The target is a KTSC domain-containing protein from Sphingobacteriales.

Target sequence: MPSAVIKSYRYDGDTQIFEVVYHSGKVYHYLNVPESEYRLFKATMVKGIWFNRHIKNKYAFKEVTPGLNQTDLFTT

Starting nanobody, numbered sequentially along the chain: QVQLQESGGGLVQPGSSLRLSCAASGFTSDDDYEHWVRQAPGKGPEWVSIINVSAGYENYATSVKGRFSISRDNPSKTLYLQMNSLRPEDSAVYYCARDQPGHLISPAKLMNSAYRGQGTQVTVSS

Computed backbone of the complex, before any changes:
């Protein structure tokens, strides 16, 4: 289990992609995450623990590598 | 340079099926997000579907869920859109696009991407 600390996050309800940025600078996309699961994540006071328990080990994911327009998903 | 070319459009009746193809030259990565976007006359672009083959991921706009199916043939790198139960409101020019990392849901940005095809016309009319 990585011990990385979440720096920021975004969720897109249409694609069901949950983007997580860690303080290390690494960015991950968690895929097919239901909006109801995201709402529970938003509501919890212990986001890192909740995320590791309910998202990280349940949904497929990919690391987003640096490139042109890396931030465009969440800047418009 | 990467080039994309869509094909498979046509004039069909409501309820018909069509399969669109998107051939790529120069693209080699299974890690990119690949999209279908459509644009009807006088309207802004509308995102239709997304796939990422390496992650086993696909998703669809609400307006087409249950009727359209996105797929990719990995050996040929050809992207497909199977369109079933077509309706007049599905009439549009359909474009495929490959996203640079971070361009997942902005139809305007996908339409302006260097990795967009020239489009194929789908017309659904009785």
């Amino acid at each position: 289990m990585p011990s990385a600390v979440i720096k920021s996050y975004r969720y897109d309800g249409d694609t069901q992609i949950f983007e997580v940025v860690y303080h290390s600078g690494k960015v991950y996309h968690y895929l097919n995450v239901p909006e109801s699961e995201y709402r529970l994540f938003k509501a919890t006071m212990v986001k890192g623990i909740w995320f590791n328990r309910h998202i990280k080990n349940k949904y497929a994911f990919k690391e987003v590598t640096p490139g042109l327009n890396q931030t465009d998903l969440f800047t418009t | 340079q990467v080039q994309l070319q869509e094909s498979g459009g046509g004039l069909v009746q409501p309820g018909s099926s069509l399969r669109l193809s998107c051939a790529a030259s120069g693209f080699t990565s299974d890690d990119d997000y690949e999209h279908w976007v459509r644009q009807a006359p006088g309207k802004g672009p509308e995102w239709v579907s997304i796939i990422n083959v390496s992650a086993g991921y696909e998703n669809y706009a609400t307006s087409v869920k249950g009727r359209f199916s996105i797929s990719r043939d990995n050996p040929s790198k050809t992207l497909y859109l199977q369109m079933n139960s077509l309706r007049p409101e599905d009439s549009a020019v359909y474009y495929c696009a490959r996203d640079q990392p971070g361009h997942l849901i902005s139809p305007a940005k996908l339409m302006n991407s260097a990795y967009r095809g020239q489009g194929t016309q789908v017309t659904v009319s009785s």

All structures and binding effects described here are computed predictions, and none has been measured.

Would P101→Q, which replaces a CDR3 proline that only grazes target T65 and Q70, be a step backward for this binder?

Yes, predicted binding worsens, so the starting design remains the template on which mutations are made. The variant has no dependable placement on the target. Since proline makes so little contact, its value may lie in restraining the loop's backbone.

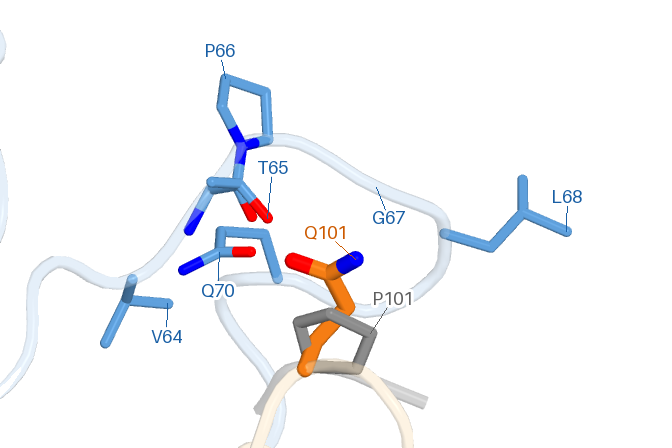
P101→Q near target T65, P66 and Q70, with the old side chain gray, the new one orange and target residues blue. Each close-up shows one of several predicted models, with close polar atoms joined by dashes; the text counts only contacts that most of the models share.

Is H103→R, at a CDR3 histidine with no lasting hold on the target, likely to hurt the interaction?

No, it is predicted to help, and this variant becomes the template. The binder shifts, and its arginine forms a salt bridge with target E19, lies against N69 and Q70, and hydrogen-bonds to the Q70 backbone. Reaching the acidic E19 with a long, positive side chain probably outweighs the repulsion from nearby target R10.

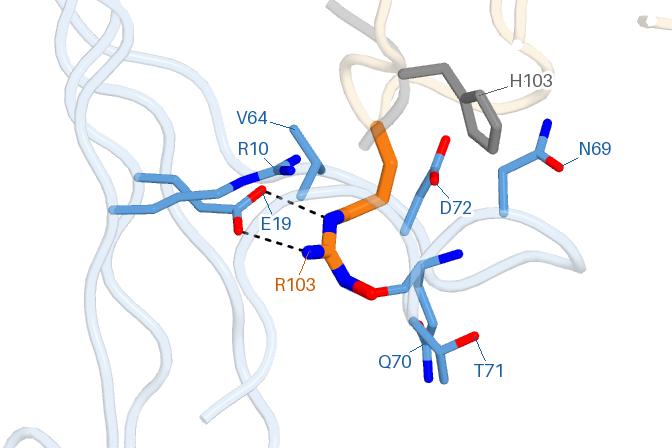
H103→R among target R10, E19, N69 and Q70.

Is the I105→V variant, which shortens a CDR3 isoleucine resting against target D72, a stronger or weaker binder than the template?

Neither: its predicted binding is about on par, and the template keeps isoleucine. Valine only brushes target T71, which suggests that the contact made by the larger side chain contributes little.

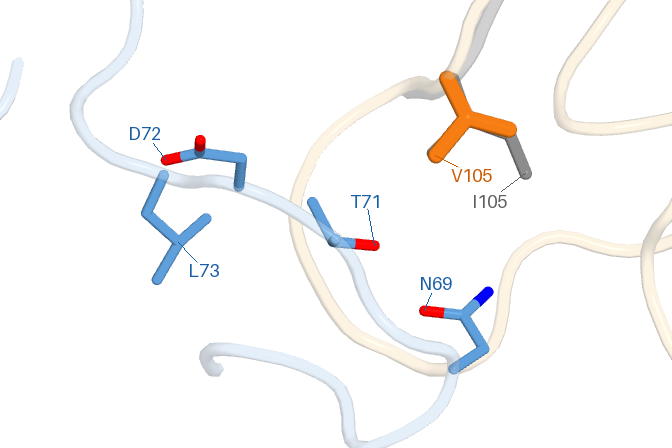
I105→V beside target T71, D72 and L73.

Does Y33→N give better affinity than the template, whose CDR1 tyrosine lies against target I17 and H29 and hydrogen-bonds to that histidine?

No, predicted affinity is far poorer, and the tyrosine stays. No reliable bound arrangement emerges. Asparagine can form hydrogen bonds, but it probably lacks both the reach to replace the tyrosine hydroxyl and the broad surface to cover target I17.

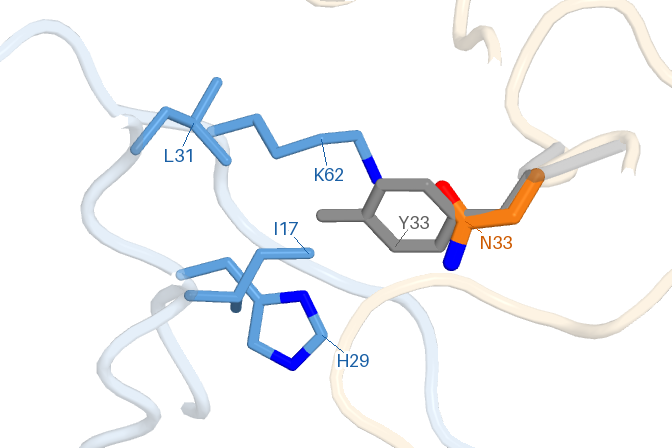
Y33→N with target I17, H29, L31 and K62.

Would Y33→A, removing the same ring and hydroxyl from beside target I17 and H29, strengthen the binder's grip?

No, the modelled grip is much weaker, and the template is unchanged. This variant cannot be placed with certainty either. Alanine leaves only a methyl group, so the likely cost is the loss of aromatic packing and the hydrogen bond together.

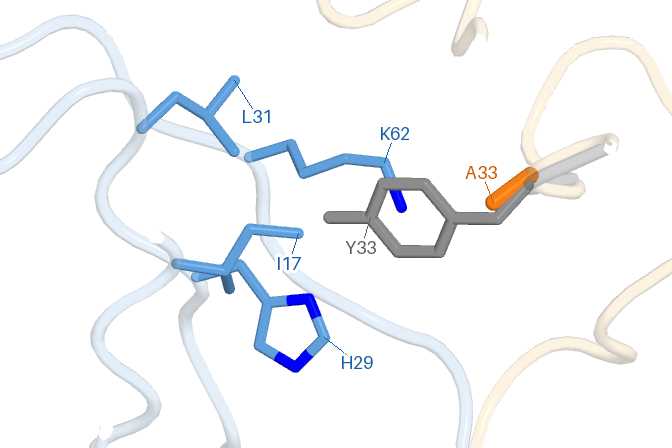
Y33→A with target I17, H29, L31 and K62.

Should P101→L, at the CDR3 proline now skimming target T65, P66 and G67, be considered a gain-of-binding variant?

No, it loses a great deal of predicted binding, so proline is retained. The leucine variant has no well-defined position on the target. With both polar glutamine and nonpolar leucine faring poorly, proline's compact ring and backbone constraint seem more important than polarity.

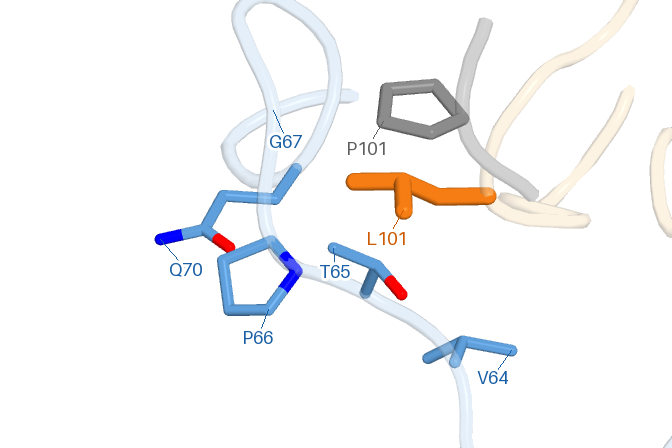
P101→L near target V64, T65, P66 and G67.

Would R103→N be a step backward, given that the binder's arginine pairs with target E19 and contacts N69 and Q70, but sits near the positive R10?

Yes, computed binding worsens sharply, and arginine stays. The resulting complex is too uncertain for its contacts to be read. A short, neutral amide avoids repulsion from target R10 but cannot make the salt bridge, and that is apparently a poor trade.

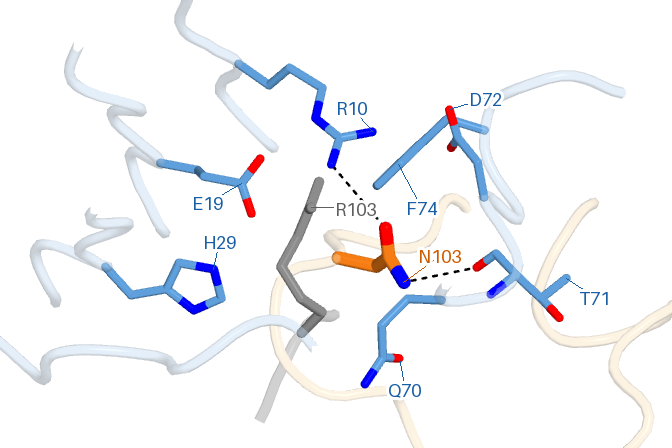
R103→N among target R10, E19, H29 and Q70.

Could you tell me whether S106→D, at a CDR3 serine that leans on target L73, is likely to hurt the interaction?

Yes, it is expected to hurt, and it is not carried forward. The binder moves, and aspartate finds no consistent partner, although binder L104 gains contact with target R10. A charged carboxylate prefers water to a leucine surface, which may explain why the contact with target L73 disappears.

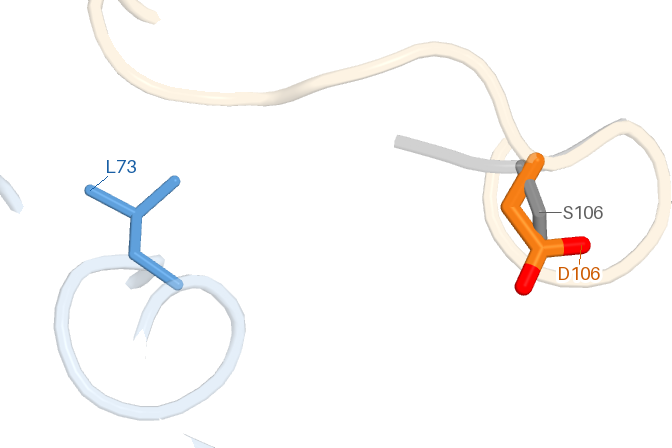
S106→D beside target L73.

Is the I50→V variant, which trims a CDR2 isoleucine in contact with target T15, a stronger or weaker binder than the template?

Weaker, by prediction, so isoleucine remains. No trustworthy binding geometry is found with valine. The extra carbon may be needed for a close fit against target T15, though this contact alone does not clearly explain the result.

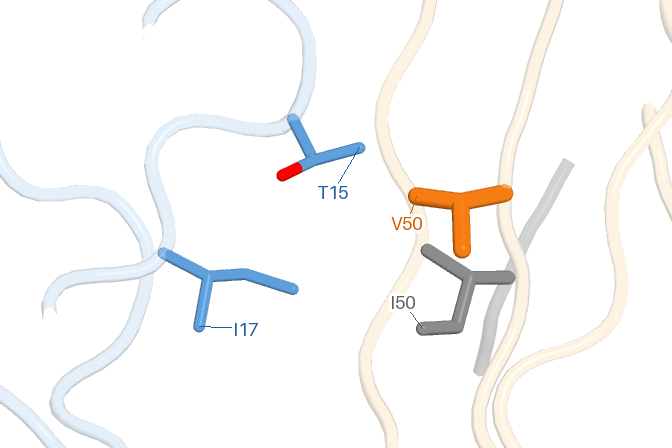
I50→V near target T15 and I17.

Does R103→T, replacing the binder arginine that reaches target E19, N69 and Q70, give better affinity than the template has?

No, predicted affinity is much poorer, and the template stands. How this variant would sit on the target is unclear. Threonine is short and uncharged, so its hydroxyl is probably no substitute for the salt bridge.

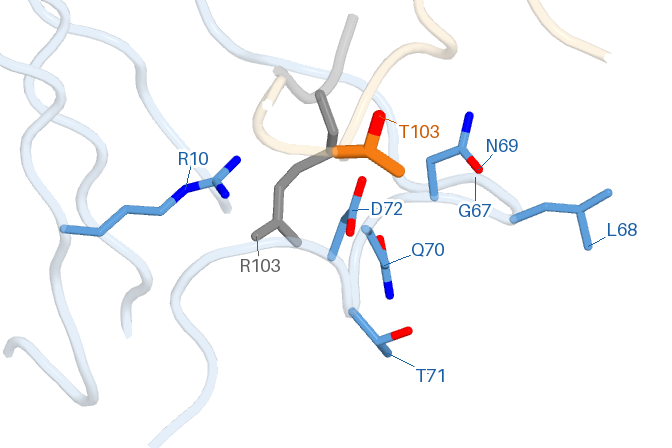
R103→T near target R10, N69 and Q70.

Would R103→S, putting a small, unbranched residue where arginine meets target E19, N69 and Q70, strengthen the binder's grip?

No, it greatly weakens the modelled grip, so arginine is kept. Again, no convincing complex results. Serine, threonine and asparagine together suggest that polarity is not enough here without length and positive charge.

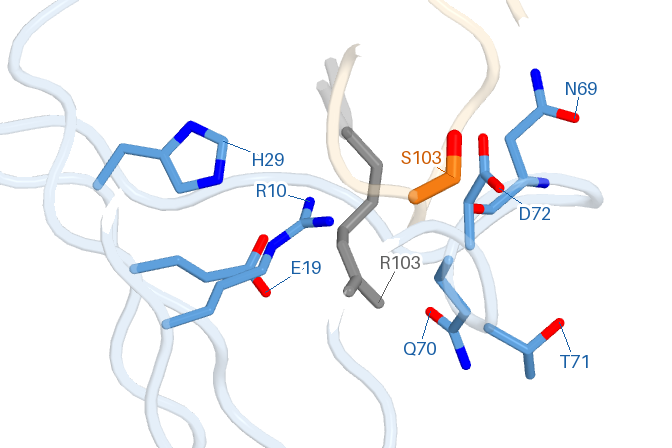
R103→S among target R10, E19, N69 and Q70.

Should D99→V, at a CDR3 aspartate with no regular target partner, be considered a gain-of-binding variant?

Yes, the predicted gain is large, and the template now carries it along with H103→R. Valine has no regular target partner either, but the binder settles differently: its N52 hydrogen-bonds to target K62, its P101 meets target V64, and its G102 backbone hydrogen-bonds to target H29. The benefit therefore seems indirect. Exchanging a charge for a nonpolar, beta-branched side chain may favor a loop shape that fits this surface.

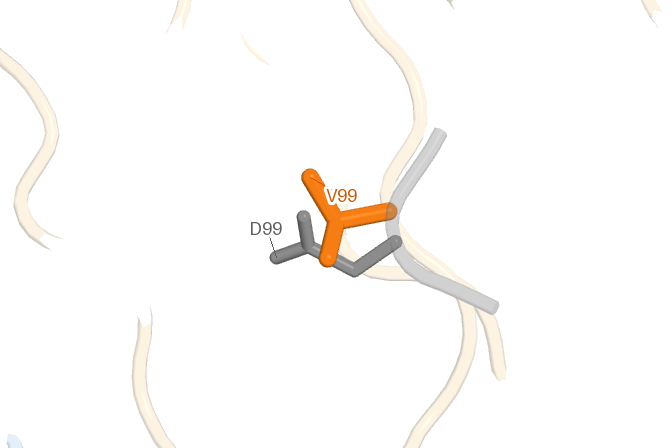
D99→V, with no target residue close enough to be drawn.

Would L104→D be a step backward, at a CDR3 leucine that now nestles against target R10, Y11, I17, E19 and H29 while its backbone hydrogen-bonds to R10 and E19?

Yes, predicted binding falls steeply, and leucine stays. The variant's bound position cannot be pinned down. Aspartate might attract target R10, but it removes nonpolar surface and would put a negative charge beside target E19, which probably costs more.

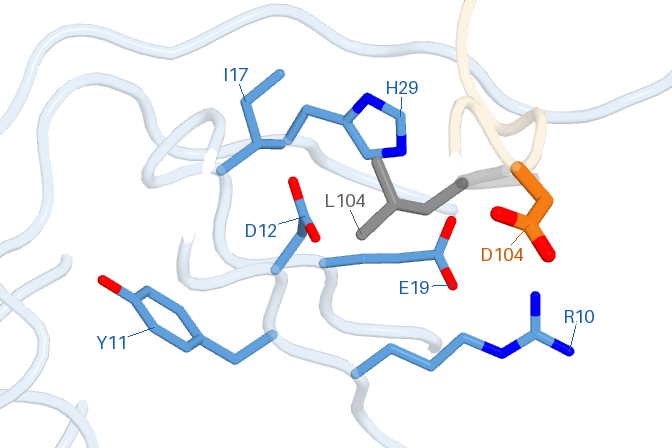
L104→D among target R10, Y11, I17, E19 and H29.

Is L104→V, a smaller nonpolar residue in place of the leucine touching target R10, Y11, I17, E19 and H29, likely to hurt the interaction?

Yes, it is predicted to hurt badly, and the template is unchanged. Valine contacts target I17 and L73, and the binder's Q100 backbone gains a hydrogen bond to target Q70. However, binder G102 loses its hydrogen bond to target H29, and binder R103 and P107 part from target V27 and D12, respectively. Valine is shorter and branches closer to the backbone, which may unseat the surrounding loop.

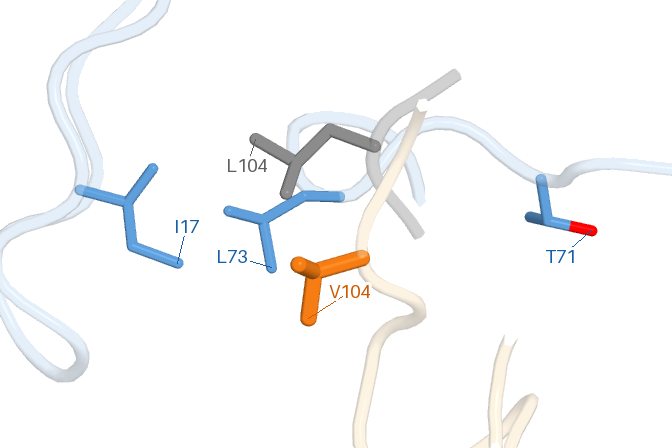
L104→V near target I17, T71 and L73.

Is the N52→I variant, which replaces the CDR2 asparagine hydrogen-bonded to target K62, a stronger or weaker binder than the template?

Stronger, by prediction, and this mutation joins the template. Isoleucine gives up the hydrogen bond and rests against target K62 instead. Lysine has a long hydrocarbon stem beneath its charged tip, and covering that stem may be worth more than a hydrogen bond that competes with water.

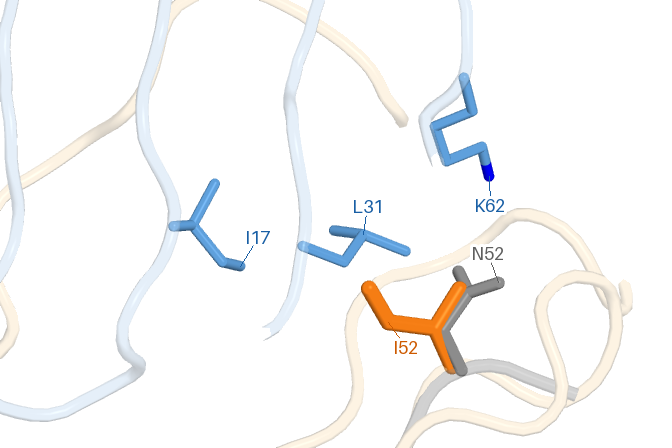
N52→I with target I17, L31 and K62.

Does Y33→L give better affinity than the template, whose tyrosine now touches target I17, H29 and K62 and still hydrogen-bonds to H29?

No, computed affinity is poorer, so tyrosine remains. Leucine makes only glancing contact with target I17. Taken with asparagine and alanine, it suggests that this site needs tyrosine's flat ring, its hydroxyl, or both.

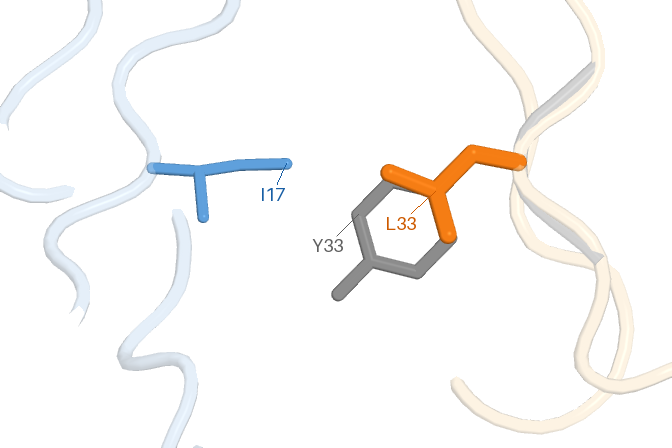
Y33→L beside target I17.

Would L104→R, replacing the binder leucine that lies against target R10, I17, E19 and H29, strengthen the grip?

No, the predicted grip weakens, and leucine is retained. The binder shifts, leaving the new arginine against the like-charged target R10. Binder G102 loses its hydrogen bond to target H29, and binder R103 loses both its packing and its salt bridge with target E19. Repulsion and extra length probably displace the loop.

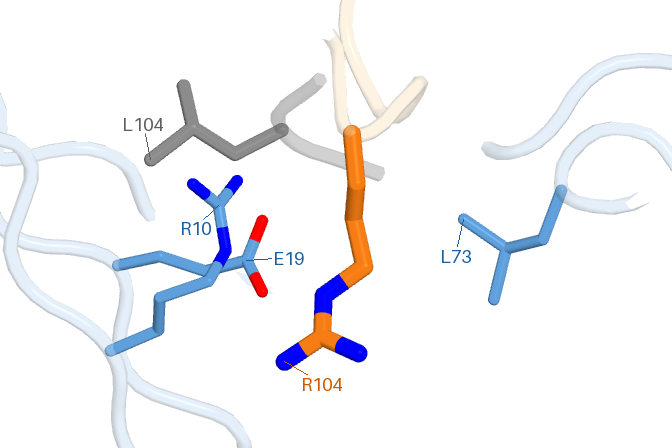
L104→R near target R10, E19 and L73.

The best design overall carries N52→I, D99→V and H103→R. It is predicted to bind far better than the starting nanobody, and its interface is modelled with confidence.

Final sequence: QVQLQESGGGLVQPGSSLRLSCAASGFTSDDDYEHWVRQAPGKGPEWVSIIIVSAGYENYATSVKGRFSISRDNPSKTLYLQMNSLRPEDSAVYYCARVQPGRLISPAKLMNSAYRGQGTQVTVSS

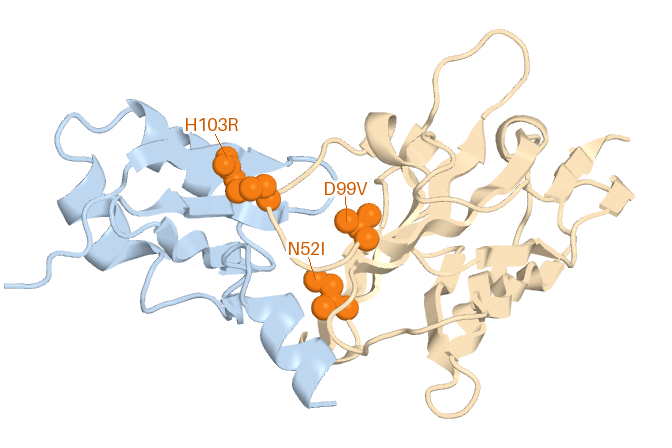
The whole final complex, with the target pale blue, the binder pale orange and the side chains from N52→I, D99→V and H103→R as orange spheres.

The predictions favor a binder that covers the target patch around I17, E19 and H29. That calls for tyrosine at binder position 33 to pack and hydrogen-bond, a long, positive arginine at 103 to pair with target E19, and leucine at 104 to fit among target R10, I17, E19 and H29. They also favor isoleucine at 50 and 52, against target T15 and K62 respectively, along with valine at 99 and proline at 101, which probably shape CDR3. Position 105 accepts either isoleucine or valine in the template where it is tested.

The same predictions argue against shrinking binder residues 33 or 50, putting glutamine or leucine at 101, using short, neutral side chains at 103, introducing either charge or the shorter valine at 104, and placing aspartate at 106.